The target is a NIF system FeS cluster assembly NifU C-terminal domain-containing protein from Candidatus Babeliales.

Target sequence: MGLVDNNQLLVQVRQELEQMQPYVQSHGGEIELVCVKDYNVVIRLKGACDTCPLSFYTVTFGLEQRLQKTINPAIRIIVED

Starting nanobody, numbered sequentially along the chain: QVQLQESGGGLVQAGGSLRLSCAASEHISSIHGFGWFRQAPGKEREFVAAINVKDGRRYYADSVKGRFTISRDNAKRTQYLQMSSLKPEDTAVYYCAALGLFDDGGRKYYENYWGQGTQVTVSS

The predicted pose of the binder on its target:
Amino acid sequence: MGLVDNNQLLVQVRQELEQMQPYVQSHGGEIELVCVKDYNVVIRLKGACDTCPLSFYTVTFGLEQRLQKTINPAIRIIVED
Amino acid sequence: QVQLQESGGGLVQAGGSLRLSCAASEHISSIHGFGWFRQAPGKEREFVAAINVKDGRRYYADSVKGRFTISRDNAKRTQYLQMSSLKPEDTAVYYCAALGLFDDGGRKYYENYWGQGTQVTVSS
């Protein structure tokens, strides 16, 4: 059961990703939002987030935990290669 | 359904050792990497260790470096966290994590999987 429609969910996800971008960019990375379908948030990781294994693991796992806590526990992150 | 299952947690005295295990379900078709995170009461979940399946490189948080070792078996479906020289501040729920890789006929995707957590308590 979703408390928000897909359009509202997209806005909330975009807002959270924008808050993370300065931190990610300061480490040479970037998060690109591809789409949100149902509770699946599809992203691409670029730069250090794509090429540095520590950044890759910490960003992918950390982002999912953050979105589940701040928006909706049903959210899942899918990273498109 | 359980995608990752941890075992090996428990109560141990300071200076002691524990070995955590995490078995990945066959439903995760390909594993890119494994990780461990932990969460102490009232604190945020924090990174502990990770291992890249392809090249075997291992990564550790500074707080556990030299005391903890992440590893995996040859089948690459089970990972381990060997914890030595344990301290009371290592007390936490430890979560196994895996980053699965799958192909949907045109693109590759990565998907996060989490275990349920196992309690590690280090008494002084």
């Amino acid at each position: 059961m979703g408390l928000v429609d897909n359009n509202q969910l997209l806005v909330q996800v975009r807002q959270e990703l924008e808050q993370m971008q300065p931190y990610v960019q300061s480490h040479g990375g970037e998060i690109e939002l591809v789409c949100v379908k149902d509770y699946n948030v599809v992203i691409r990781l670029k730069g250090a987030c794509d090429t540095c294994p520590l950044s890759f693991y910490t960003v992918t796992f950390g982002l999912e935990q953050r979105l589940q806590k701040t928006i909706n526990p049903a959210i899942r992150i899918i990273v498109e290669d | 359904q359980v995608q990752l299952q941890e075992s090996g947690g428990g109560l141990v005295q300071a200076g002691g050792s524990l070995r955590l295990s995490c078995a990945a379900s066959e439903h995760i078709s390909s594993i890119h990497g494994f990780g461990w995170f932990r969460q102490a009461p009232g604190k945020e979940r924090e990174f502990v260790a990770a291992i890249n399946v392809k090249d075997g490189r291992r990564y550790y948080a500074d707080s556990v470096k030299g005391r903890f070792t992440i590893s995996r078996d040859n089948a690459k479906r089970t990972q381990y966290l060997q914890m030595s020289s344990l301290k009371p501040e290592d007390t936490a729920v430890y979560y196994c994590a895996a980053l699965g890789l799958f192909d949907d006929g045109g693109r590759k995707y990565y998907e996060n999987y989490w275990g349920q957590g196992t309690q590690v308590t280090v008494s002084s």

All structures and binding outcomes here come from computation, and none has been measured.

## Variant 1: K108→T/E111→D/Y113→W

These changes lie in the nanobody's CDR3. K108 rests against target D81, their backbones hydrogen-bonded, while E111 and Y113 only graze target I77 and F61, respectively.

The variant comes out far behind in the prediction, and the starting design remains the template. No reliable binding arrangement emerges, and the loss cannot be assigned to any one change.

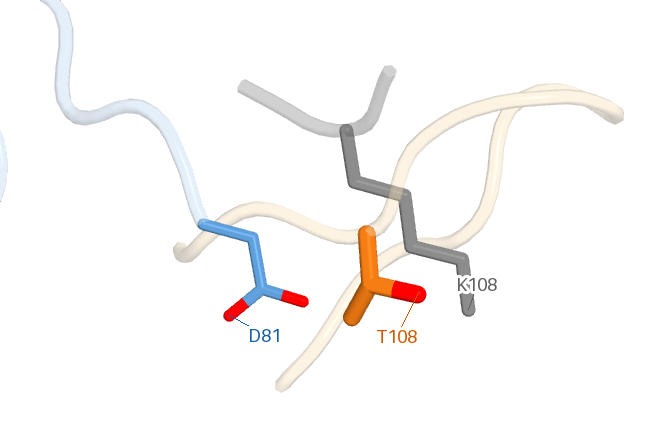
K108→T beside target D81, with the old side chain gray, the new one orange and the target blue. Each close-up shows one of several predicted models, with close polar atoms joined by dashes; some don't hold up in repeat predictions, and the text doesn't count them.

## Variant 2: I51→V

In CDR2, I51 has only slight contact with target Y57.

The prediction is about level, so the template stays. Valine skims Y57 just as isoleucine does, which suggests that the missing carbon contributes little to the interface.

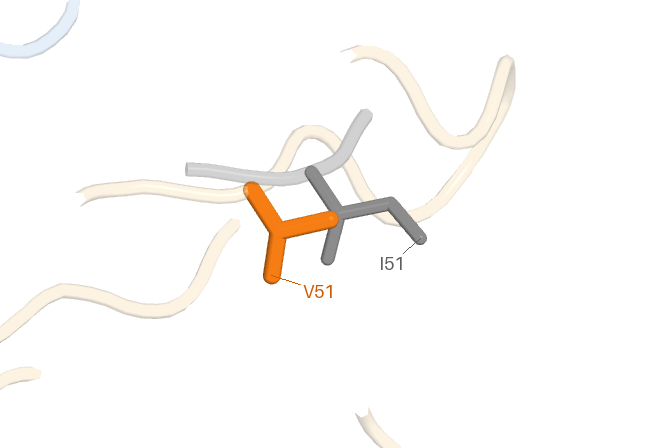
I51→V, with no target residue close enough to be drawn.

## Variant 3: Y110→L

Y110 in CDR3 lies against target F56, V79 and D81, and pairs backbone to backbone with V79 on a target strand.

Leucine comes out behind in the prediction and is dropped. The complex cannot be modelled with confidence. Perhaps a shorter, branched side chain cannot span the gap between the target's strand and the helix carrying F56.

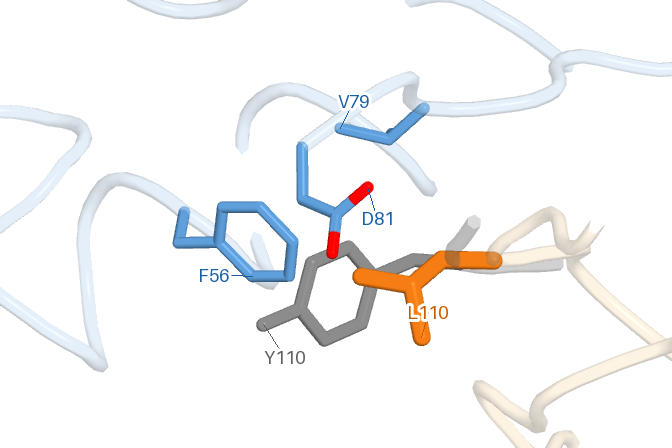
Y110→L with target F56, V79 and D81.

## Variant 4: L99→I

L99 in CDR3 sits against the aromatic helix residues F56, Y57 and F61 of the target.

This variant comes out ahead in the prediction and becomes the template. I99 keeps F56 and Y57, gives up F61 and gains a backbone hydrogen bond to Y57. Other contacts rearrange: binder F37 now meets Y57 and binder R45 meets F61, while binder H32 and A97 lose their packing against those rings. Moving the side chain's branch point probably lets the aromatic patch settle more comfortably.

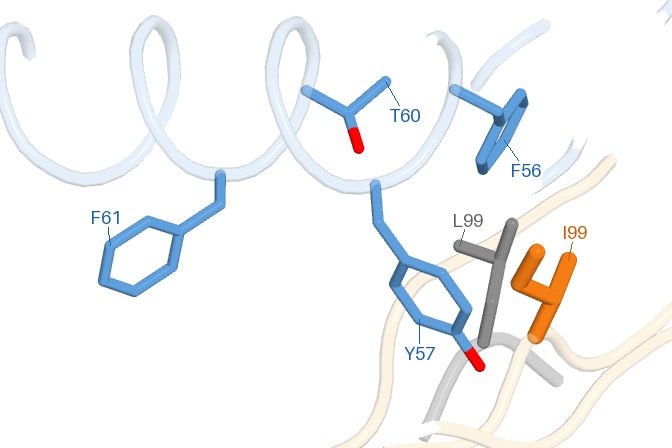
L99→I with target F56, Y57, T60 and F61.

## Variant 5: F102→Y

F102 in CDR3 has no lasting contact with the target.

Adding a hydroxyl leaves the prediction essentially unchanged, and the template is kept. Y102 only brushes target I78, apparently too peripheral a contact to matter.

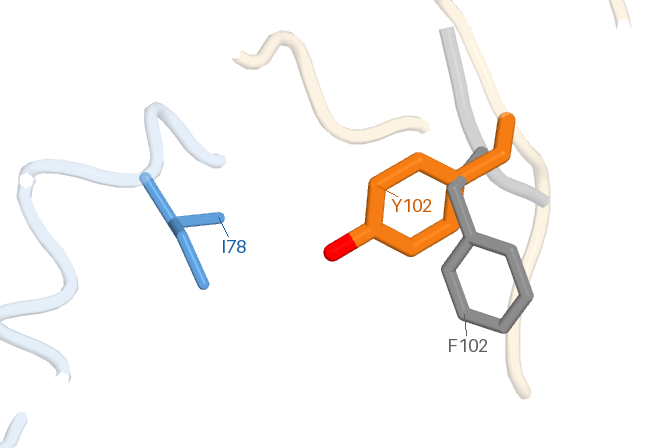
F102→Y near target I78.

## Variant 6: G35→S/E111→L

G35 in CDR1 hydrogen-bonds through its backbone to target Y57. E111 in CDR3 skirts target R76, I77 and I78.

The pair finishes about even with the template in the prediction and is not adopted. S35 lightly touches target Y57 and F61, and L111 remains marginal beside I77 and I78. Binder A97 and I99 regain F61, but binder F37 loses Y57 and R45 loses F61, so the gains and losses may cancel.

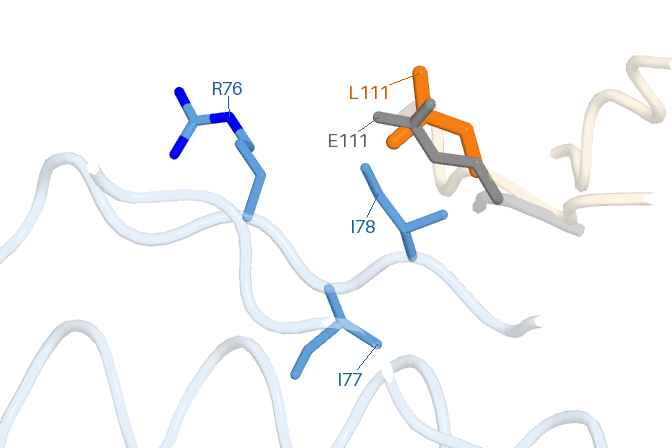
E111→L with target R76, I77 and I78.

## Variant 7: E111→W

The same CDR3 glutamate, at the fringe of target R76, I77 and I78, now becomes tryptophan.

In the prediction it comes out behind, so E111 stays. The binder shifts, with W111 lying against target Y57 and F61 while binder F37 and A97 lose contacts with Y57. The large ring seems to compete for a surface that other residues already cover well.

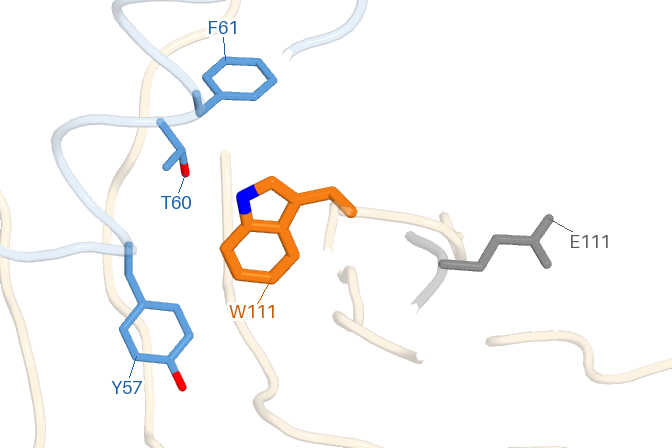
E111→W with target Y57, T60 and F61, the old binder laid onto the new pose.

## Variant 8: Y110→F

In the template, Y110 contacts target F56 and D81 and shares a backbone hydrogen bond with V79.

The prediction hardly moves, and the template stands. F110 preserves these contacts and also nestles against V79. The hydroxyl therefore looks dispensable, and the ring supplies reach that leucine may lack.

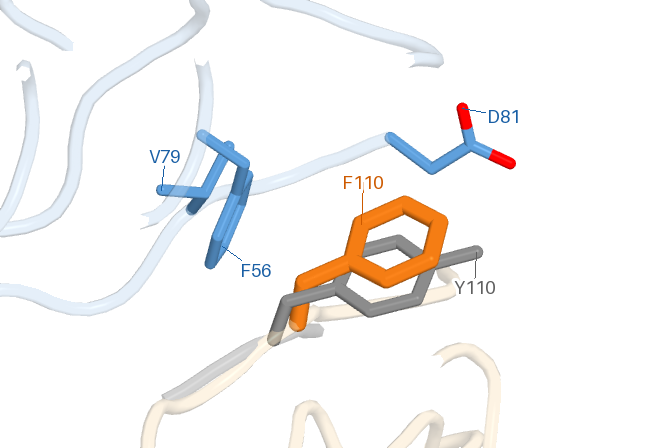
Y110→F with target F56, V79 and D81.

## Variant 9: Y109→N

Y109 in CDR3 lies across target I78 and E80 and hydrogen-bonds to E80.

Asparagine comes out far behind in the prediction and is discarded. No dependable model of the complex results. Although it can form hydrogen bonds, asparagine is probably too short and polar to replace a ring covering the target's strand.

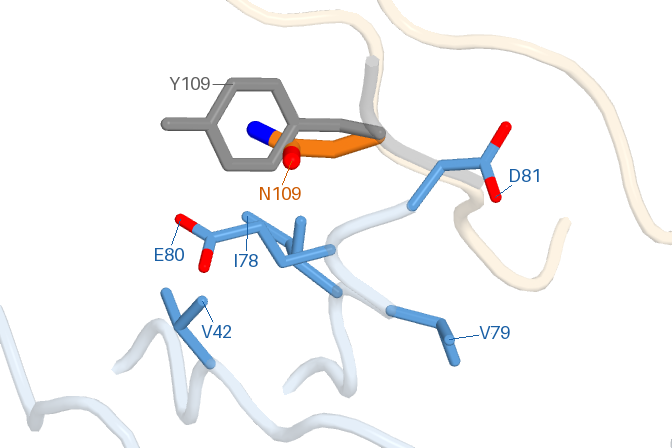
Y109→N with target V42, I78, V79, E80 and D81.

## Variant 10: F34→G/Y109→L

F34 in CDR1 scarcely reaches target Y57. Y109 covers target I78 and E80, with a hydrogen bond to the latter.

The prediction puts this pair behind the template, which is retained. G34 is still marginal. L109 keeps the packing but cannot make the hydrogen bond, and binder R107 loses its packing against E80. A weaker hold on E80 is a plausible cause, though the effect of F34→G is not separated out.

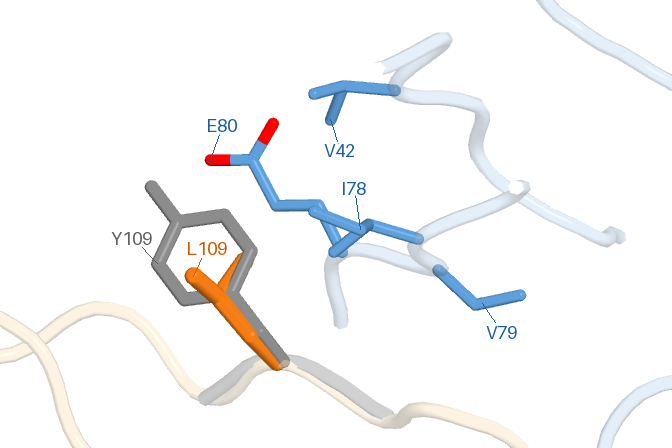
Y109→L with target V42, I78, V79 and E80.

## Variant 11: G33→P/I99→Y/K108→T/Y109→L

G33 in CDR1 and I99 in CDR3 make backbone hydrogen bonds to target Y57, and I99 also leans on F56 and Y57. Binder K108 pairs with the backbone of target D81, and binder Y109 holds I78 and E80.

Together the changes come out far behind in the prediction, and none is kept. There is no trustworthy structure to inspect. Proline removes a backbone hydrogen-bond donor and tyrosine may crowd position 99, while K108→T and Y109→L have each appeared in an earlier setback. Any of them could contribute.

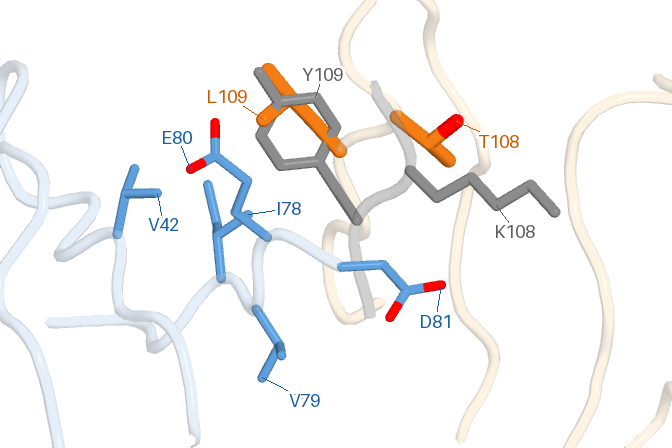
Y109→L and K108→T with target V42, I78, V79, E80 and D81.

## Variant 12: Y110→R/N112→I

In CDR3, Y110 touches target F56 and D81 and pairs with the backbone of V79. N112 rests on target Y57 and hydrogen-bonds to T60.

This pair comes out ahead in the prediction, giving a new template. R110 keeps tyrosine's contacts, lies against V79 and adds a salt bridge to D81. I112 trades the hydrogen bond for packing across F56, Y57, T60 and F61. Arginine offers reach with a complementary charge, and isoleucine suits the largely nonpolar helix face, so either or both may explain the gain.

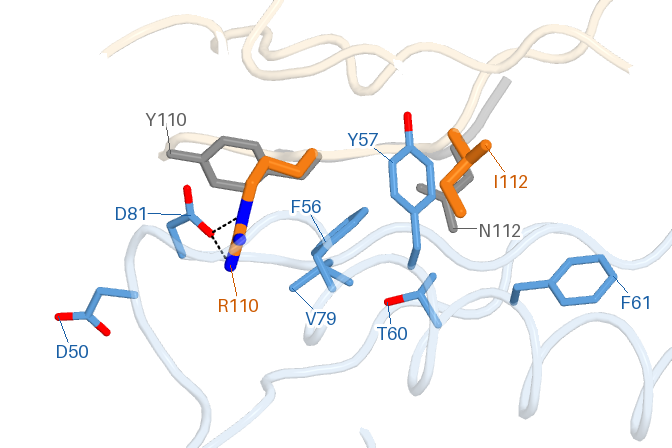
Y110→R and N112→I with target D50, F56, Y57, T60, F61, V79 and D81.

## Variant 13: G33→S/F34→G/K108→R

In this template, CDR1 residues G33 and F34 only graze target Y57. K108 lies against target D81, with a hydrogen bond between their backbones.

The prediction places the variant ahead, and all three changes carry forward. S33 meets target P53 and makes a backbone hydrogen bond to Y57. G34 stays peripheral, and R108 reproduces lysine's contacts. Binder F47 and I99 also gain contacts with Y57, and binder E111 forms a salt bridge with target R76. A closer fit around Y57 may be responsible, but no single change can be credited.

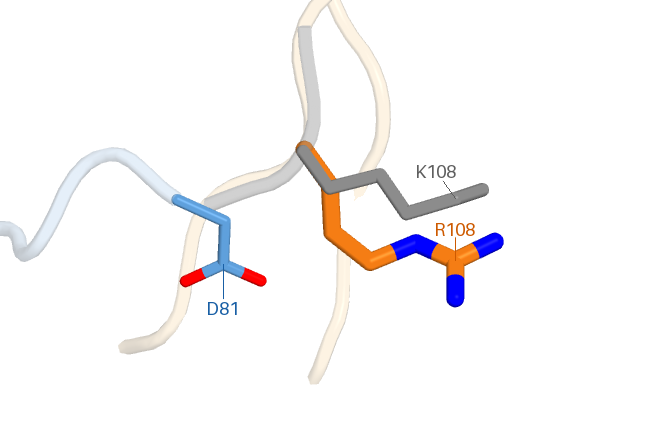
K108→R beside target D81.

## Variant 14: F102→Y

This CDR3 change returns on the current template, where F102 just brushes target I78.

The two designs come out about level in the prediction, so phenylalanine stays. Y102 is equally marginal. The salt bridge from binder E111 to target R76 disappears at no evident cost, suggesting that it matters little.

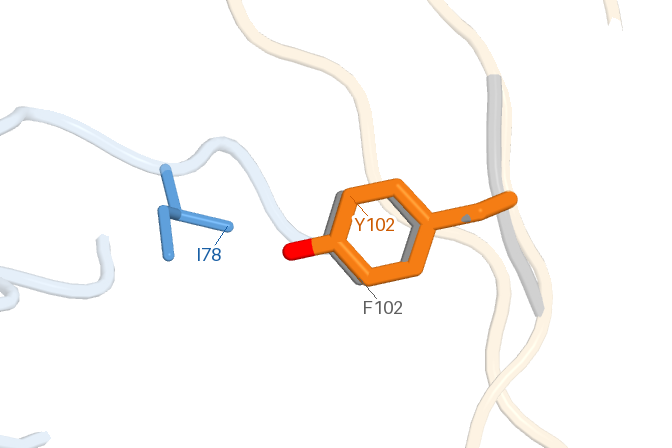
F102→Y near target I78.

## Variant 15: Y59→G/I99→L

Y59 in CDR2 covers target C52, P53 and L54. I99 contacts target F56 and Y57, with a backbone hydrogen bond to Y57.

This combination comes out behind in the prediction and is set aside. G59 retains only a faint contact with L54. L99 keeps F56 and the hydrogen bond but no longer packs against Y57, and binder S33 loses P53. Both changes plausibly hurt: glycine uncovers a nonpolar patch, and leucine has already trailed isoleucine at position 99.

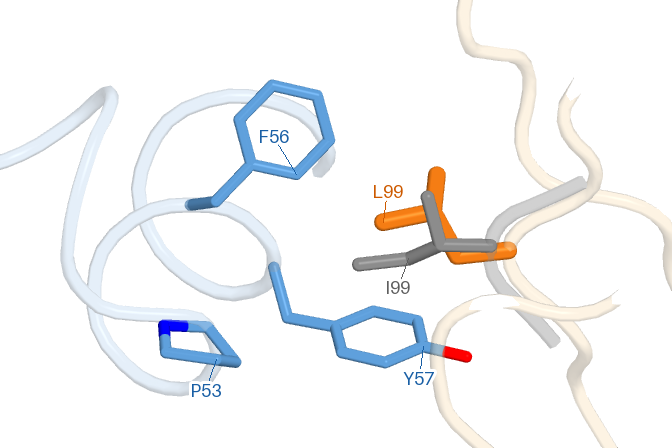
I99→L with target P53, F56 and Y57.

## Variant 16: L101→A

L101 in CDR3 makes no persistent contact with the target.

Alanine comes out ahead in the prediction and enters the template. It makes no steady contact either, while binder R110 loses its packing against target V79 and binder E111 its salt bridge to target R76. The contacts do not explain the gain; an effect on the loop's shape is possible.

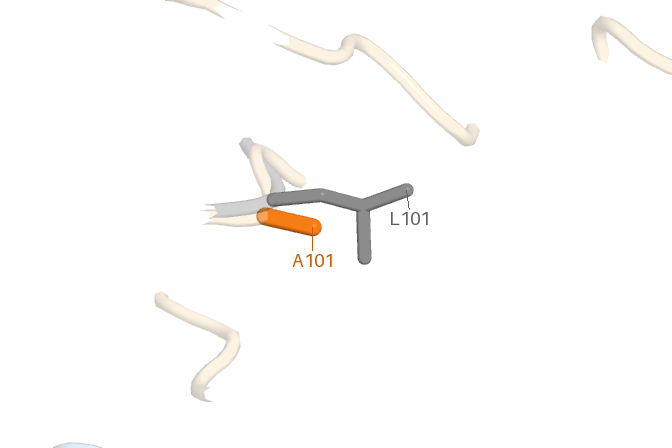
L101→A, with no target residue close enough to be drawn.

## Variant 17: G35→L

G35 in CDR1 has no side chain and hydrogen-bonds to target Y57 through its backbone.

With leucine here, the design comes out behind in the prediction, and the template is unchanged. L35 reaches target P53, but the backbone hydrogen bonds from binder positions 33 and 35 to Y57 vanish, and binder F37 and R45 lose F61. Since serine is tolerated here, leucine is probably too bulky for the space around Y57.

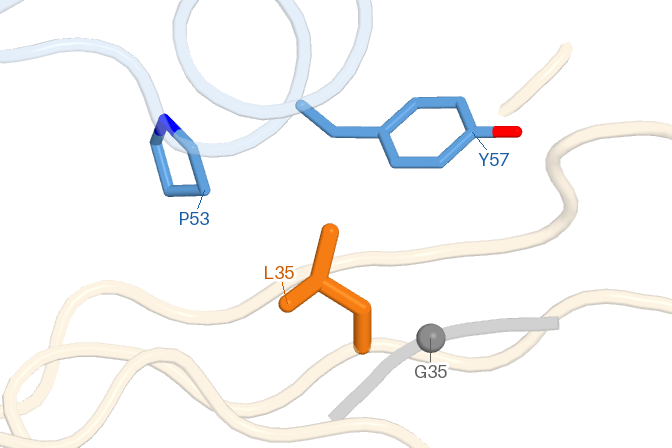
G35→L with target P53 and Y57.

## Variant 18: S30→E/G35→S/N52→S/E111→A

In CDR1, S30 has no stable target contact and G35 makes its backbone hydrogen bond to target Y57. N52 in CDR2 rests on target P53, and E111 in CDR3 skims target I77 and I78.

The variant comes out ahead in the prediction and replaces the template. S35 both packs against Y57 and hydrogen-bonds to it. E30 stays clear of the target, while binder S52 and A111 only graze P53 and I77, respectively. The S35 contacts are an appealing explanation, but G35→S brought no gain in variant 6, so the accompanying changes or the newer template may matter.

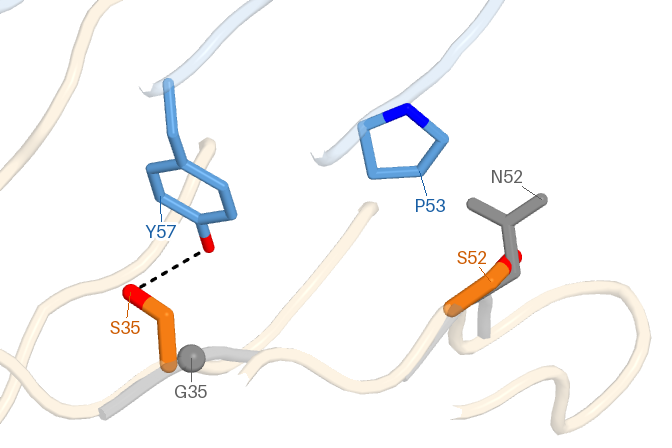
G35→S and N52→S with target P53 and Y57.

## The final design and what the target favors

Variant 18 is the best overall. It comes out far ahead of the starting design in the prediction, with a confidently modelled interface.

Final sequence: QVQLQESGGGLVQAGGSLRLSCAASEHISEIHSGSWFRQAPGKEREFVAAISVKDGRRYYADSVKGRFTISRDNAKRTQYLQMSSLKPEDTAVYYCAAIGAFDDGGRRYRAIYWGQGTQVTVSS

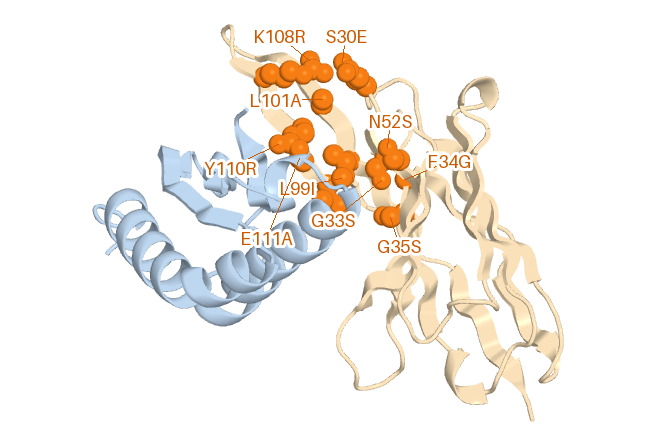
The final complex, with the target pale blue, the binder pale orange and side chains that differ from the start shown as orange spheres.

The predictions favor close, mostly nonpolar coverage of the target helix bearing F56, Y57 and F61. Isoleucines at binder positions 99 and 112 provide it, supported by framework F37, R45 and W114. Small residues suit binder positions 33 and 35, where serines hydrogen-bond to Y57. Binder Y59 and F47 cover the neighboring patch around target L54.

Along the target's I78–D81 stretch, the predictions favor backbone pairing from binder positions 108 and 110, with tyrosine at 109 covering I78 and hydrogen-bonding to E80. Position 110 appears to need an aromatic ring or a long arginine. Positive charge fits this acidic region: in the final model, binder R107 forms a salt bridge with target E80, and binder R110 with target D50 and D81.

The predictions argue against bulk at binder position 35, tryptophan at 111, leucine at 110 and a smaller residue at 109. Glycine at 59 and threonine at 108 also warrant caution, though neither was tried alone. Conservative changes at 51 and 102 make little predicted difference, whereas alanine at 101 is favored despite having no steady contact with the target.